Substitutions in a minibinder against an EfeO-type cupredoxin-like protein

The target is the EfeO-type cupredoxin-like domain-containing protein from Nitrospira moscoviensis.

Target sequence: MISGWQRVAVGLALLGTVSGCGPSQTRPENSAVHEVRIEDDVTPTLLYAQRGDEIRWHNLLPHPVKLGLLGTNWRDHVVCQKGFLRFGQVDDLVLIPPQQYVSLCFAQPGTVRYNVWLDPQNLTGSMTPTSTIRID

Starting binder sequence: QEEEEEEELEAFQKELLQQLKKEVDEDTPQFLKKFFKKERKVYRKQTKQEEKQAKKKKKKFNKKKYLQEYKEFQEEQVEWFIKLYRKQ

Computed backbone of the complex, before any changes:
Amino acid sequence: MISGWQRVAVGLALLGTVSGCGPSQTRPENSAVHEVRIEDDVTPTLLYAQRGDEIRWHNLLPHPVKLGLLGTNWRDHVVCQKGFLRFGQVDDLVLIPPQQYVSLCFAQPGTVRYNVWLDPQNLTGSMTPTSTIRID
Amino acid sequence: QEEEEEEELEAFQKELLQQLKKEVDEDTPQFLKKFFKKERKVYRKQTKQEEKQAKKKKKKFNKKKYLQEYKEFQEEQVEWFIKLYRKQ
């Protein structure tokens, strides 16, 4: 329904909401937003968050960067996402376009660690030290 | 006491580098050696932050347990680096 006047399919748009396609972009009610700034460094390198909070990785550089999340124990706990889908699945290595952000919300307590490659074309010369998110 | 734990971490990372040398491209071990040096600085900073957080919650901070958790994480990180930088 691109233009609103194509609502001839009135009754059939009802339950067009599709669950089970992966995490939505909406975050849980009353969750906080935590921003991680990516410049020549990542700030902060240790972040404390609560379950359901949104973590935003903002690329403040004028070129793309890559963000890589370590491990596999966080994937099943993602309840919101922006910019992490590839082939319908949450990916652990994502490109962040210049001046944009990607985000996740985690539903369970745990520890998430990640690195950023500031030059996605040179993975041996631009990796940031490991940053940590403690989800409580 | 912090110097002892950092020395243990450095020794552990040297072992990880020997492991990596067998699996990754020729230039990658020197790059990761520099990265591990930066990781020890991050470890030191984050340890202080975690200790402060524990005191806020009136909990004891166990430095030995924290070091062991960090080493376990770095074993997982090395597996990930092998996949990322594997020889071809």
């Amino acid at each position: 329904m691109i233009s609103g006047w194509q609502r001839v399919a009135v009754g059939l748009a009802l339950l067009g909401t599709v669950s089970g396609c992966g995490p939505s972009q909406t975050r849980p009610e009353n969750s906080a937003v935590h921003e991680v700034r990516i410049e020549d460094d990542v700030t902060p390198t240790l972040l404390y968050a609560q379950r359901g909070d949104e973590i935003r990785w903002h690329n403040l550089l004028p070129h793309p960067v890559k963000l890589g999340l370590l491990g596999t124990n966080w994937r099943d706990h993602v309840v919101c996402q922006k910019g992490f889908l590839r082939f319908g699945q949450v990916d652990d290595l994502v490109l962040i376009p210049p001046q944009q952000y990607v985000s996740l919300c985690f539903a369970q307590p745990g520890t998430v660690r990640y690195n950023v490659w500031l030059d996605p074309q040179n993975l041996t010369g631009s990796m940031t030290p490991t940053s940590t998110i403690r989800i409580d | 006491q912090e110097e002892e734990e950092e020395e243990e971490l450095e020794a552990f990372q040297k072992e990880l580098l020997q492991q990596l040398k067998k699996e990754v491209d020729e230039d990658t071990p020197q790059f990761l050696k520099k990265f591990f040096k930066k990781e020890r600085k991050v470890y030191r900073k984050q340890t202080k932050q975690e200790e402060k957080q524990a005191k806020k919650k009136k909990k004891k901070f166990n430095k030995k347990k924290y070091l062991q958790e960090y080493k376990e994480f770095q074993e997982e990180q090395v597996e990930w680096f092998i996949k990322l930088y594997r020889k071809q």

All structures and binding outcomes described here are computed predictions, not measurements.

The first mutant makes E39→Q and Q77→V in the starting binder, where both old residues hydrogen bond to target T130. Predicted binding is about the same, so the start remains the running best. Q39 keeps the hydrogen bonds, and V77 rests against target L70 and T130. The charge at binder position 39 appears dispensable.

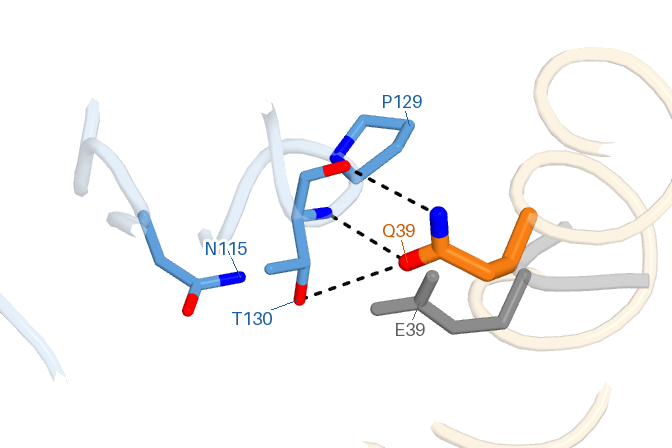
E39→Q near target N115, P129 and T130, with the old side chain gray, the new one orange and target residues blue. Throughout, dashed lines are the polar contacts of just the one model drawn; the text counts only contacts that most of the models share.

F35→M changes a ring lying on target M127 and P129, while E50→K reverses a charge that pairs with target R134, beside L46 and Y48. The mutant is far less likely to bind, by the model, and has no reliable placement on the target. Repulsion between lysine and arginine may contribute.

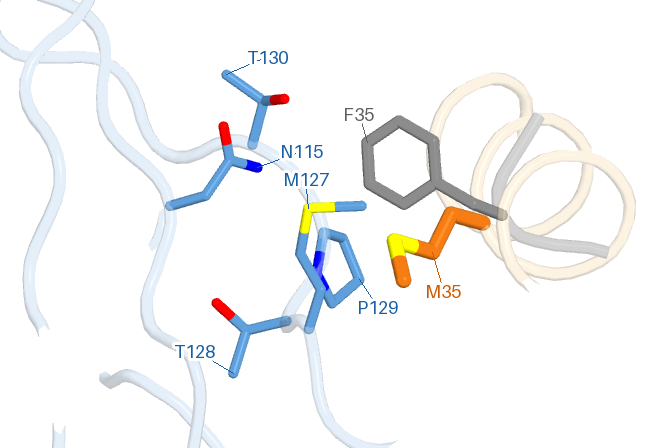
F35→M overlaid on the earlier pose, near target M127 and P129.

E50→Y replaces the same glutamate, together with E76→R at a position that only grazes target G71 and T72. This pair underperforms in silico. Y50 lies against target L46, Y48 and R134, and R76 finds no lasting partner. Packing probably does not repay the lost salt bridge and the lost hydrogen bond to target Y48.

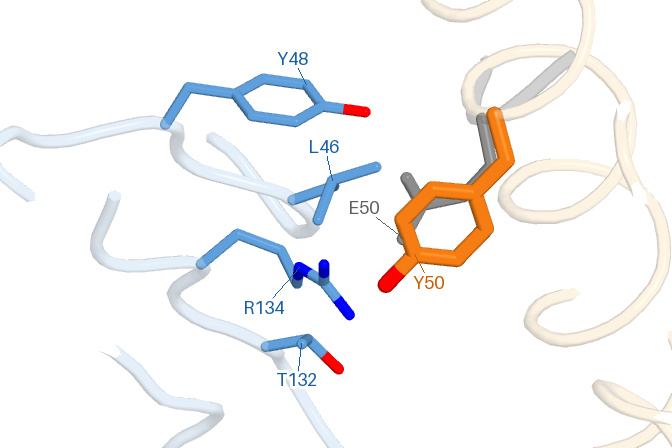
E50→Y among target L46, Y48 and R134.

F35→L and F73→M replace two rings, one on target M127 and P129, the other on target L70, R113 and T130. The modelled interface improves, and this becomes the running best, with both substitutions carried forward. L35 adds target T128 to the old contacts, while M73 keeps target R113 and T130. Nonaromatic hydrophobic side chains may fit these surfaces more easily, though neither substitution can be credited alone.

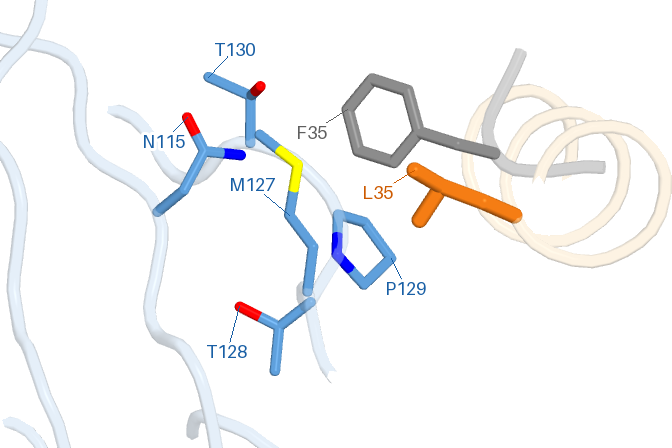
F35→L beside target M127, T128 and P129.

E39→I and E69→I remove a hydrogen-bond partner of target T130 and a salt-bridge partner of target R113 and R134, respectively. Predicted binding is much worse than for the running best, and the model cannot place the binder with confidence. A likely cause is that isoleucine's side chain can make neither interaction.

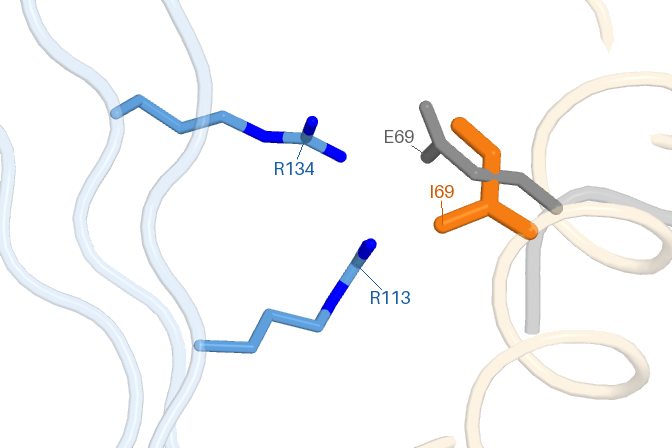
E69→I overlaid on the earlier pose, near target R113 and R134.

E39→Q, facing target P129 and T130, is next paired with K83→E, where the lysine has no stable target contact. The mutant ties with the running best in silico and is not kept. Q39 still bonds to the backbone of target T130 and E83 stays unengaged, again suggesting that an amide can stand in for the acid.

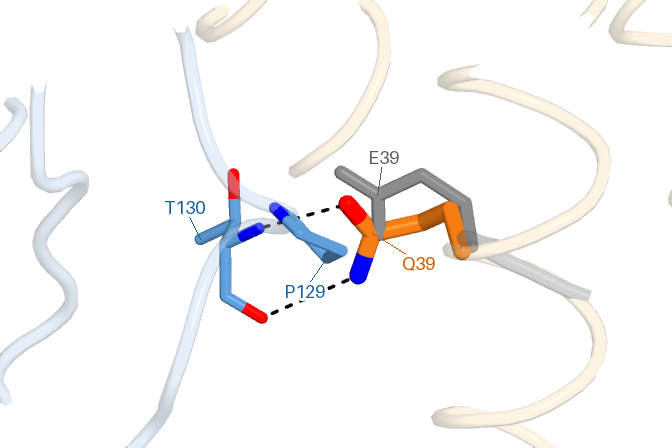
E39→Q beside target P129 and T130.

F31→Y adds a hydroxyl to the ring covering the target loop from T124 to M127, and V42→A trims a contact with target T45 and P129. The modelled interface deteriorates sharply. Y31 bonds to the backbone of target M127 but covers less of the loop, and A42 hardly reaches target P129. Reduced nonpolar packing at either site could be responsible.

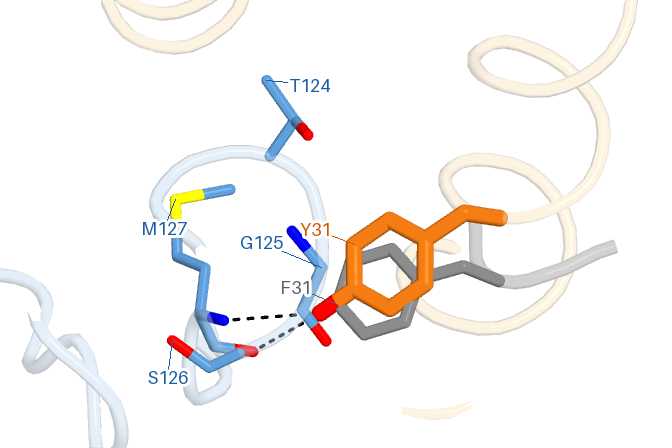
F31→Y against target T124, G125, S126 and M127.

E39→N shortens the side chain at target P129 and T130, while L84→G removes one lying on target W117 and L123. The mutant is predicted to bind much worse. N39 keeps the hydrogen bonds but leaves the proline, and G84 makes no lasting contact. Besides giving up hydrophobic packing, glycine may weaken the binder's third helix.

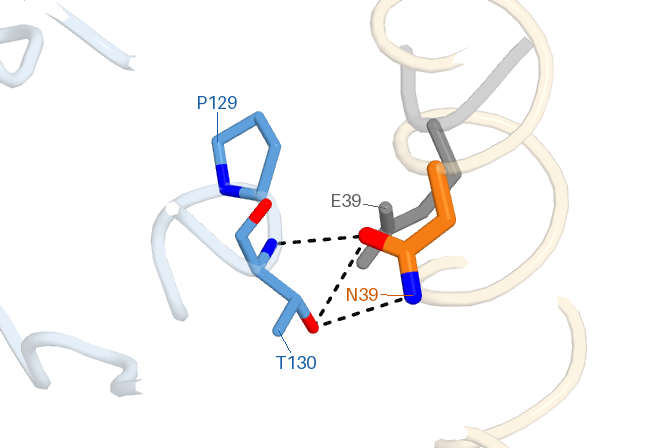
E39→N beside target P129 and T130.

K38→R and E69→D both preserve charge, the first at a contact with target P129 and the second at the salt bridges to target R113 and R134. The pair underperforms badly in silico. R38 still touches the proline, but D69 loses both bridges, suggesting that aspartate is too short.

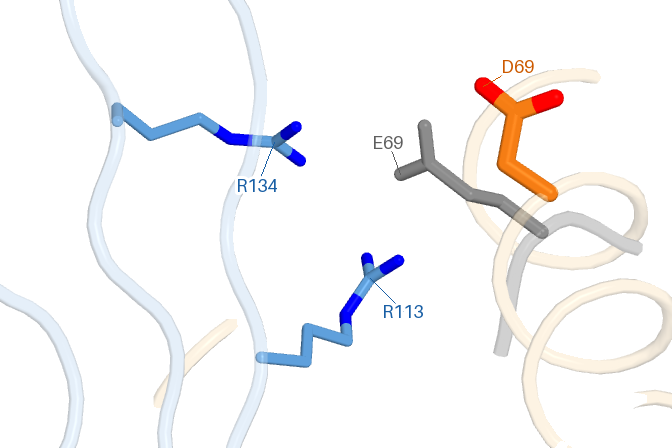
E69→D near target R113 and R134.

V42→F enlarges the residue on target T45 and P129, and F81→L shrinks the one on target T124 and M127. By the model, binding becomes far less likely. F42 keeps the same neighbours, L81 loses target T124, and binder E69 loses its bridge to target R113. The bulkier ring may shift the binder, or the leucine may cover too little.

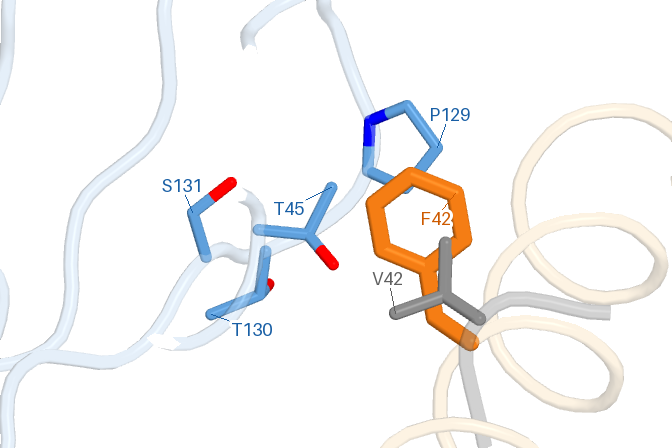
V42→F near target T45 and P129.

M73→I alters a contact with target R113 and T130, and Q88→F replaces a glutamine hydrogen bonded to target T124. Predicted binding falls steeply. I73 retains both neighbours, whereas F88 disengages. The missing hydrogen bond may matter, as may isoleucine's branched shape, which suits a helix less well.

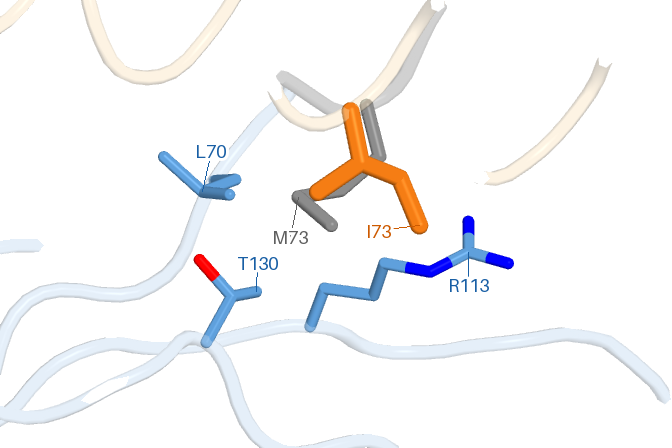
M73→I near target L70, R113 and T130.

Q46→R changes a residue touching target L46 and the backbone of T45, while E69→D shortens the partner of target R113 and R134. The mutant falls far behind the running best in silico. R46 adds hydrogen bonds to target T45, T130 and T132, but D69 again forms no salt bridge. That recurring loss is the likelier cause.

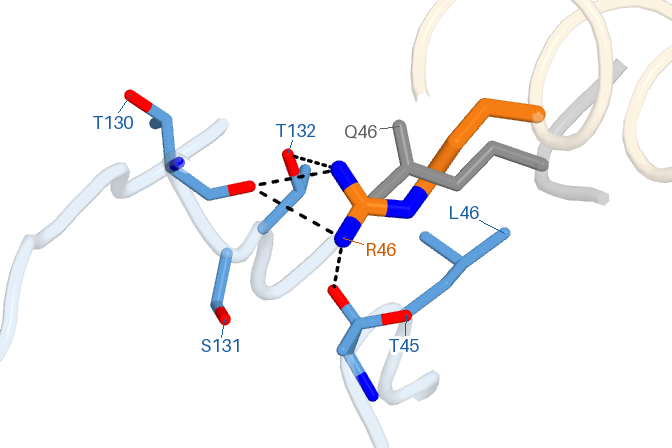
Q46→R among target T45, L46, T130 and T132.

F31→L takes the ring off the target loop from T124 to M127, and Q53→L changes a neighbour of target Y48. The modelled interface deteriorates greatly. L31 touches only target T124, while L53 stays on the tyrosine. These contacts do not settle which substitution is responsible.

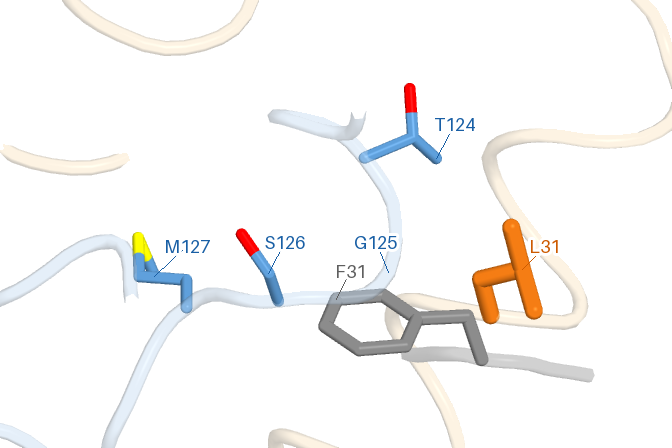
F31→L against the target loop from T124 to M127.

Y66→K replaces a tyrosine that brushes target R134, and E69→Q neutralizes the partner of target R113 and R134. The mutant is predicted to bind far worse. K66 puts a positive charge close to target R134, and Q69 scarcely meets target R113. Attraction has probably given way to repulsion.

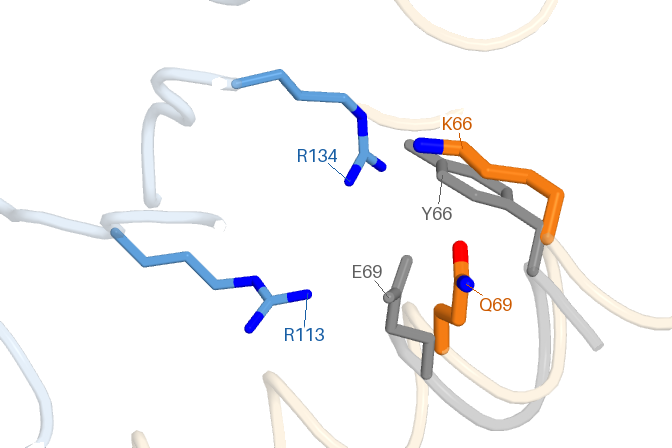
E69→Q and Y66→K near target R113 and R134.

E39→A cuts back the side chain at target P129 and T130, and L84→E swaps the leucine on target W117 and L123 for an acid. The model rates this mutant less likely to bind. A39 loses the hydrogen bonds, while E84 keeps both neighbours, though a charge presumably suits that nonpolar patch poorly.

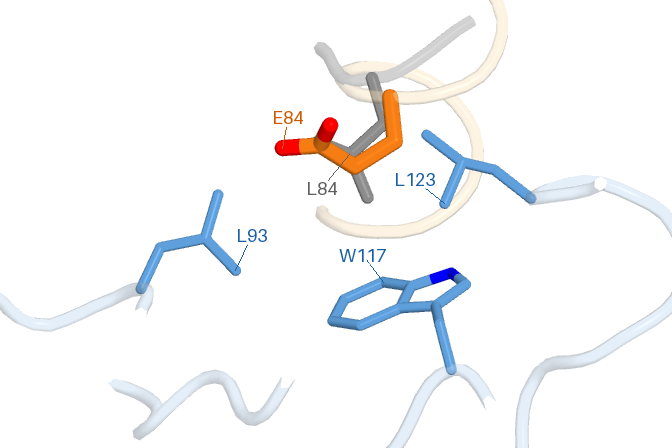
L84→E near target L93, W117 and L123.

Y66→K, at the edge of target R134, now accompanies E69→R, which reverses the charge bridging target R113 and R134. The pair underperforms by a wide margin in silico. Neither new residue holds a target contact, consistent with positive side chains avoiding the arginines.

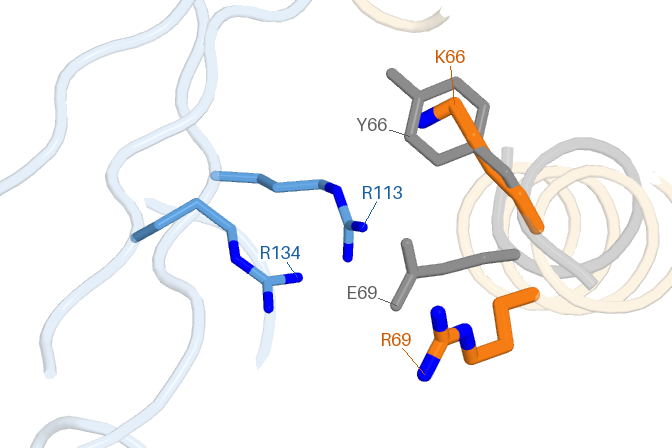
E69→R and Y66→K near target R113 and R134.

F31→L, on the target loop from T124 to M127, is combined with Y85→K, where the tyrosine rests on target T124. Predicted binding is essentially unchanged, and the running best stands. L31 again touches only target T124, which K85 just brushes. New contacts from binder L32 to target T124 and binder Q88 to target L123 may compensate. The ring at binder position 31 is evidently not always required.

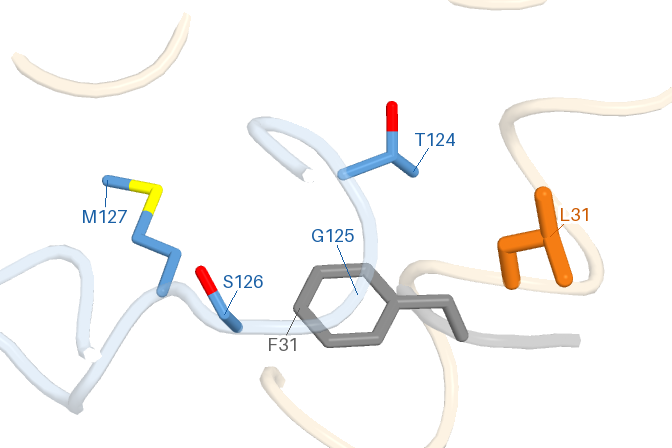
F31→L beside target T124, G125, S126 and M127.

F31→L at that same loop comes with L35→E, replacing the leucine on target M127, T128 and P129. Binding is much less likely, by the model. L31 keeps only target T124, and E35 only target M127. Thinning two adjacent contacts while placing a charge by a nonpolar surface plausibly explains the drop.

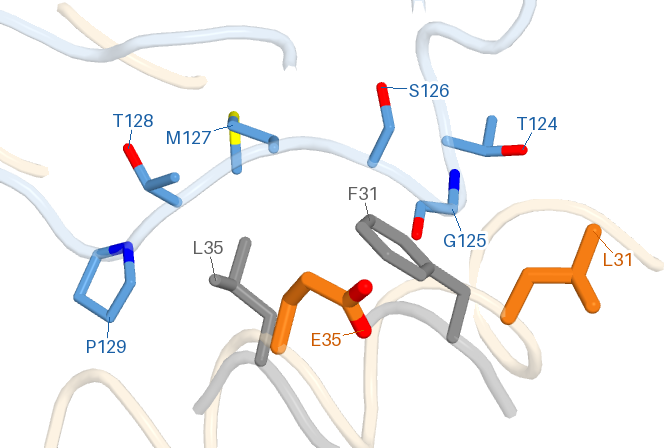
L35→E and F31→L along the target loop from T124 to P129.

E39→Q, at target P129 and T130, is joined by W80→V, replacing a tryptophan spread over target G68, L69, L70, L93 and W117. This mutant outperforms the running best in silico and takes its place. Q39 keeps the bond to the backbone of target T130, and V80 touches just target L70 and W117. Because earlier mutants containing E39→Q changed little, W80→V is the likelier source of the gain. A smaller residue may let the helix settle better, though the contacts alone do not explain it.

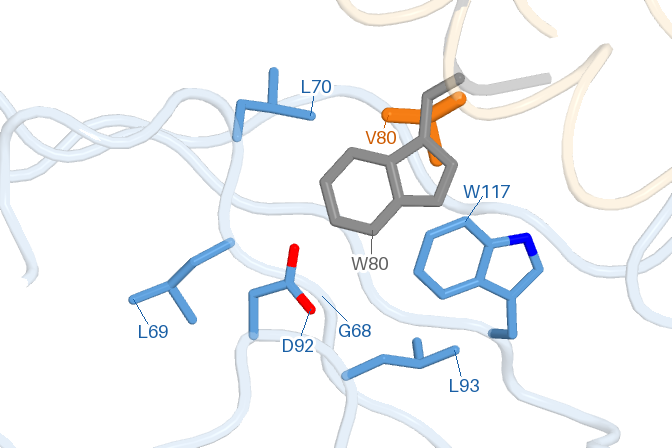
W80→V near target L70, L93 and W117.

The best design overall carries F35→L, E39→Q, F73→M and W80→V, and is predicted to bind better than the start, with a confidently modelled interface.

Final binder sequence: QEEEEEEELEAFQKELLQQLKKEVDEDTPQFLKKLFKKQRKVYRKQTKQEEKQAKKKKKKFNKKKYLQEYKEMQEEQVEVFIKLYRKQ

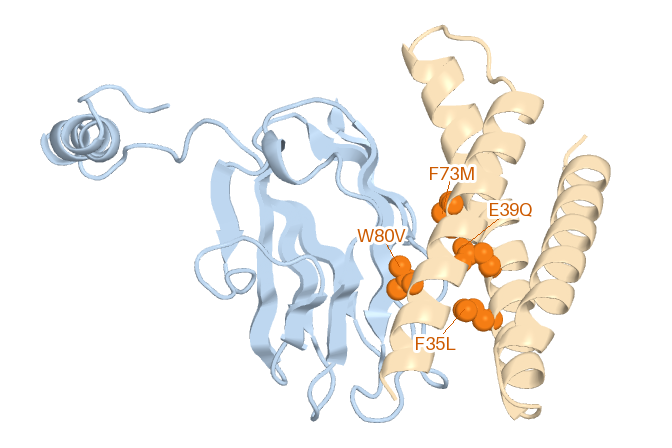
The final complex, with the target pale blue, the binder pale orange and side chains that differ from the start as orange spheres.

The predictions favor hydrophobic cover for the target loop from L123 to P129 and for nearby L70 and W117. The binder's second helix supplies F31, L35 and V42, and its third supplies V80, F81 and L84, with M73 against target R113 and T130. Larger is not always better, since the best design has smaller, nonaromatic residues at positions 35, 73 and 80.

Among polar contacts, the model prefers glutamine or glutamate at binder position 39 to reach the backbone of target T130. Binder Q46, Q49 and Q53 line target T45, L46 and Y48, and binder K57 pairs with target D136. Glutamates are favored at binder positions 50 and 69, near the target arginines. E69 is not among the final design's main contacts, but every mutant replacing it is predicted to bind far worse.

The predictions argue against positive charge near target R113 and R134, a shorter or neutral residue at binder position 69, acids at 35 or 84, glycine at 84, and a marked size change at 42. Because the substitutions all come in pairs, these single-position preferences remain inferences.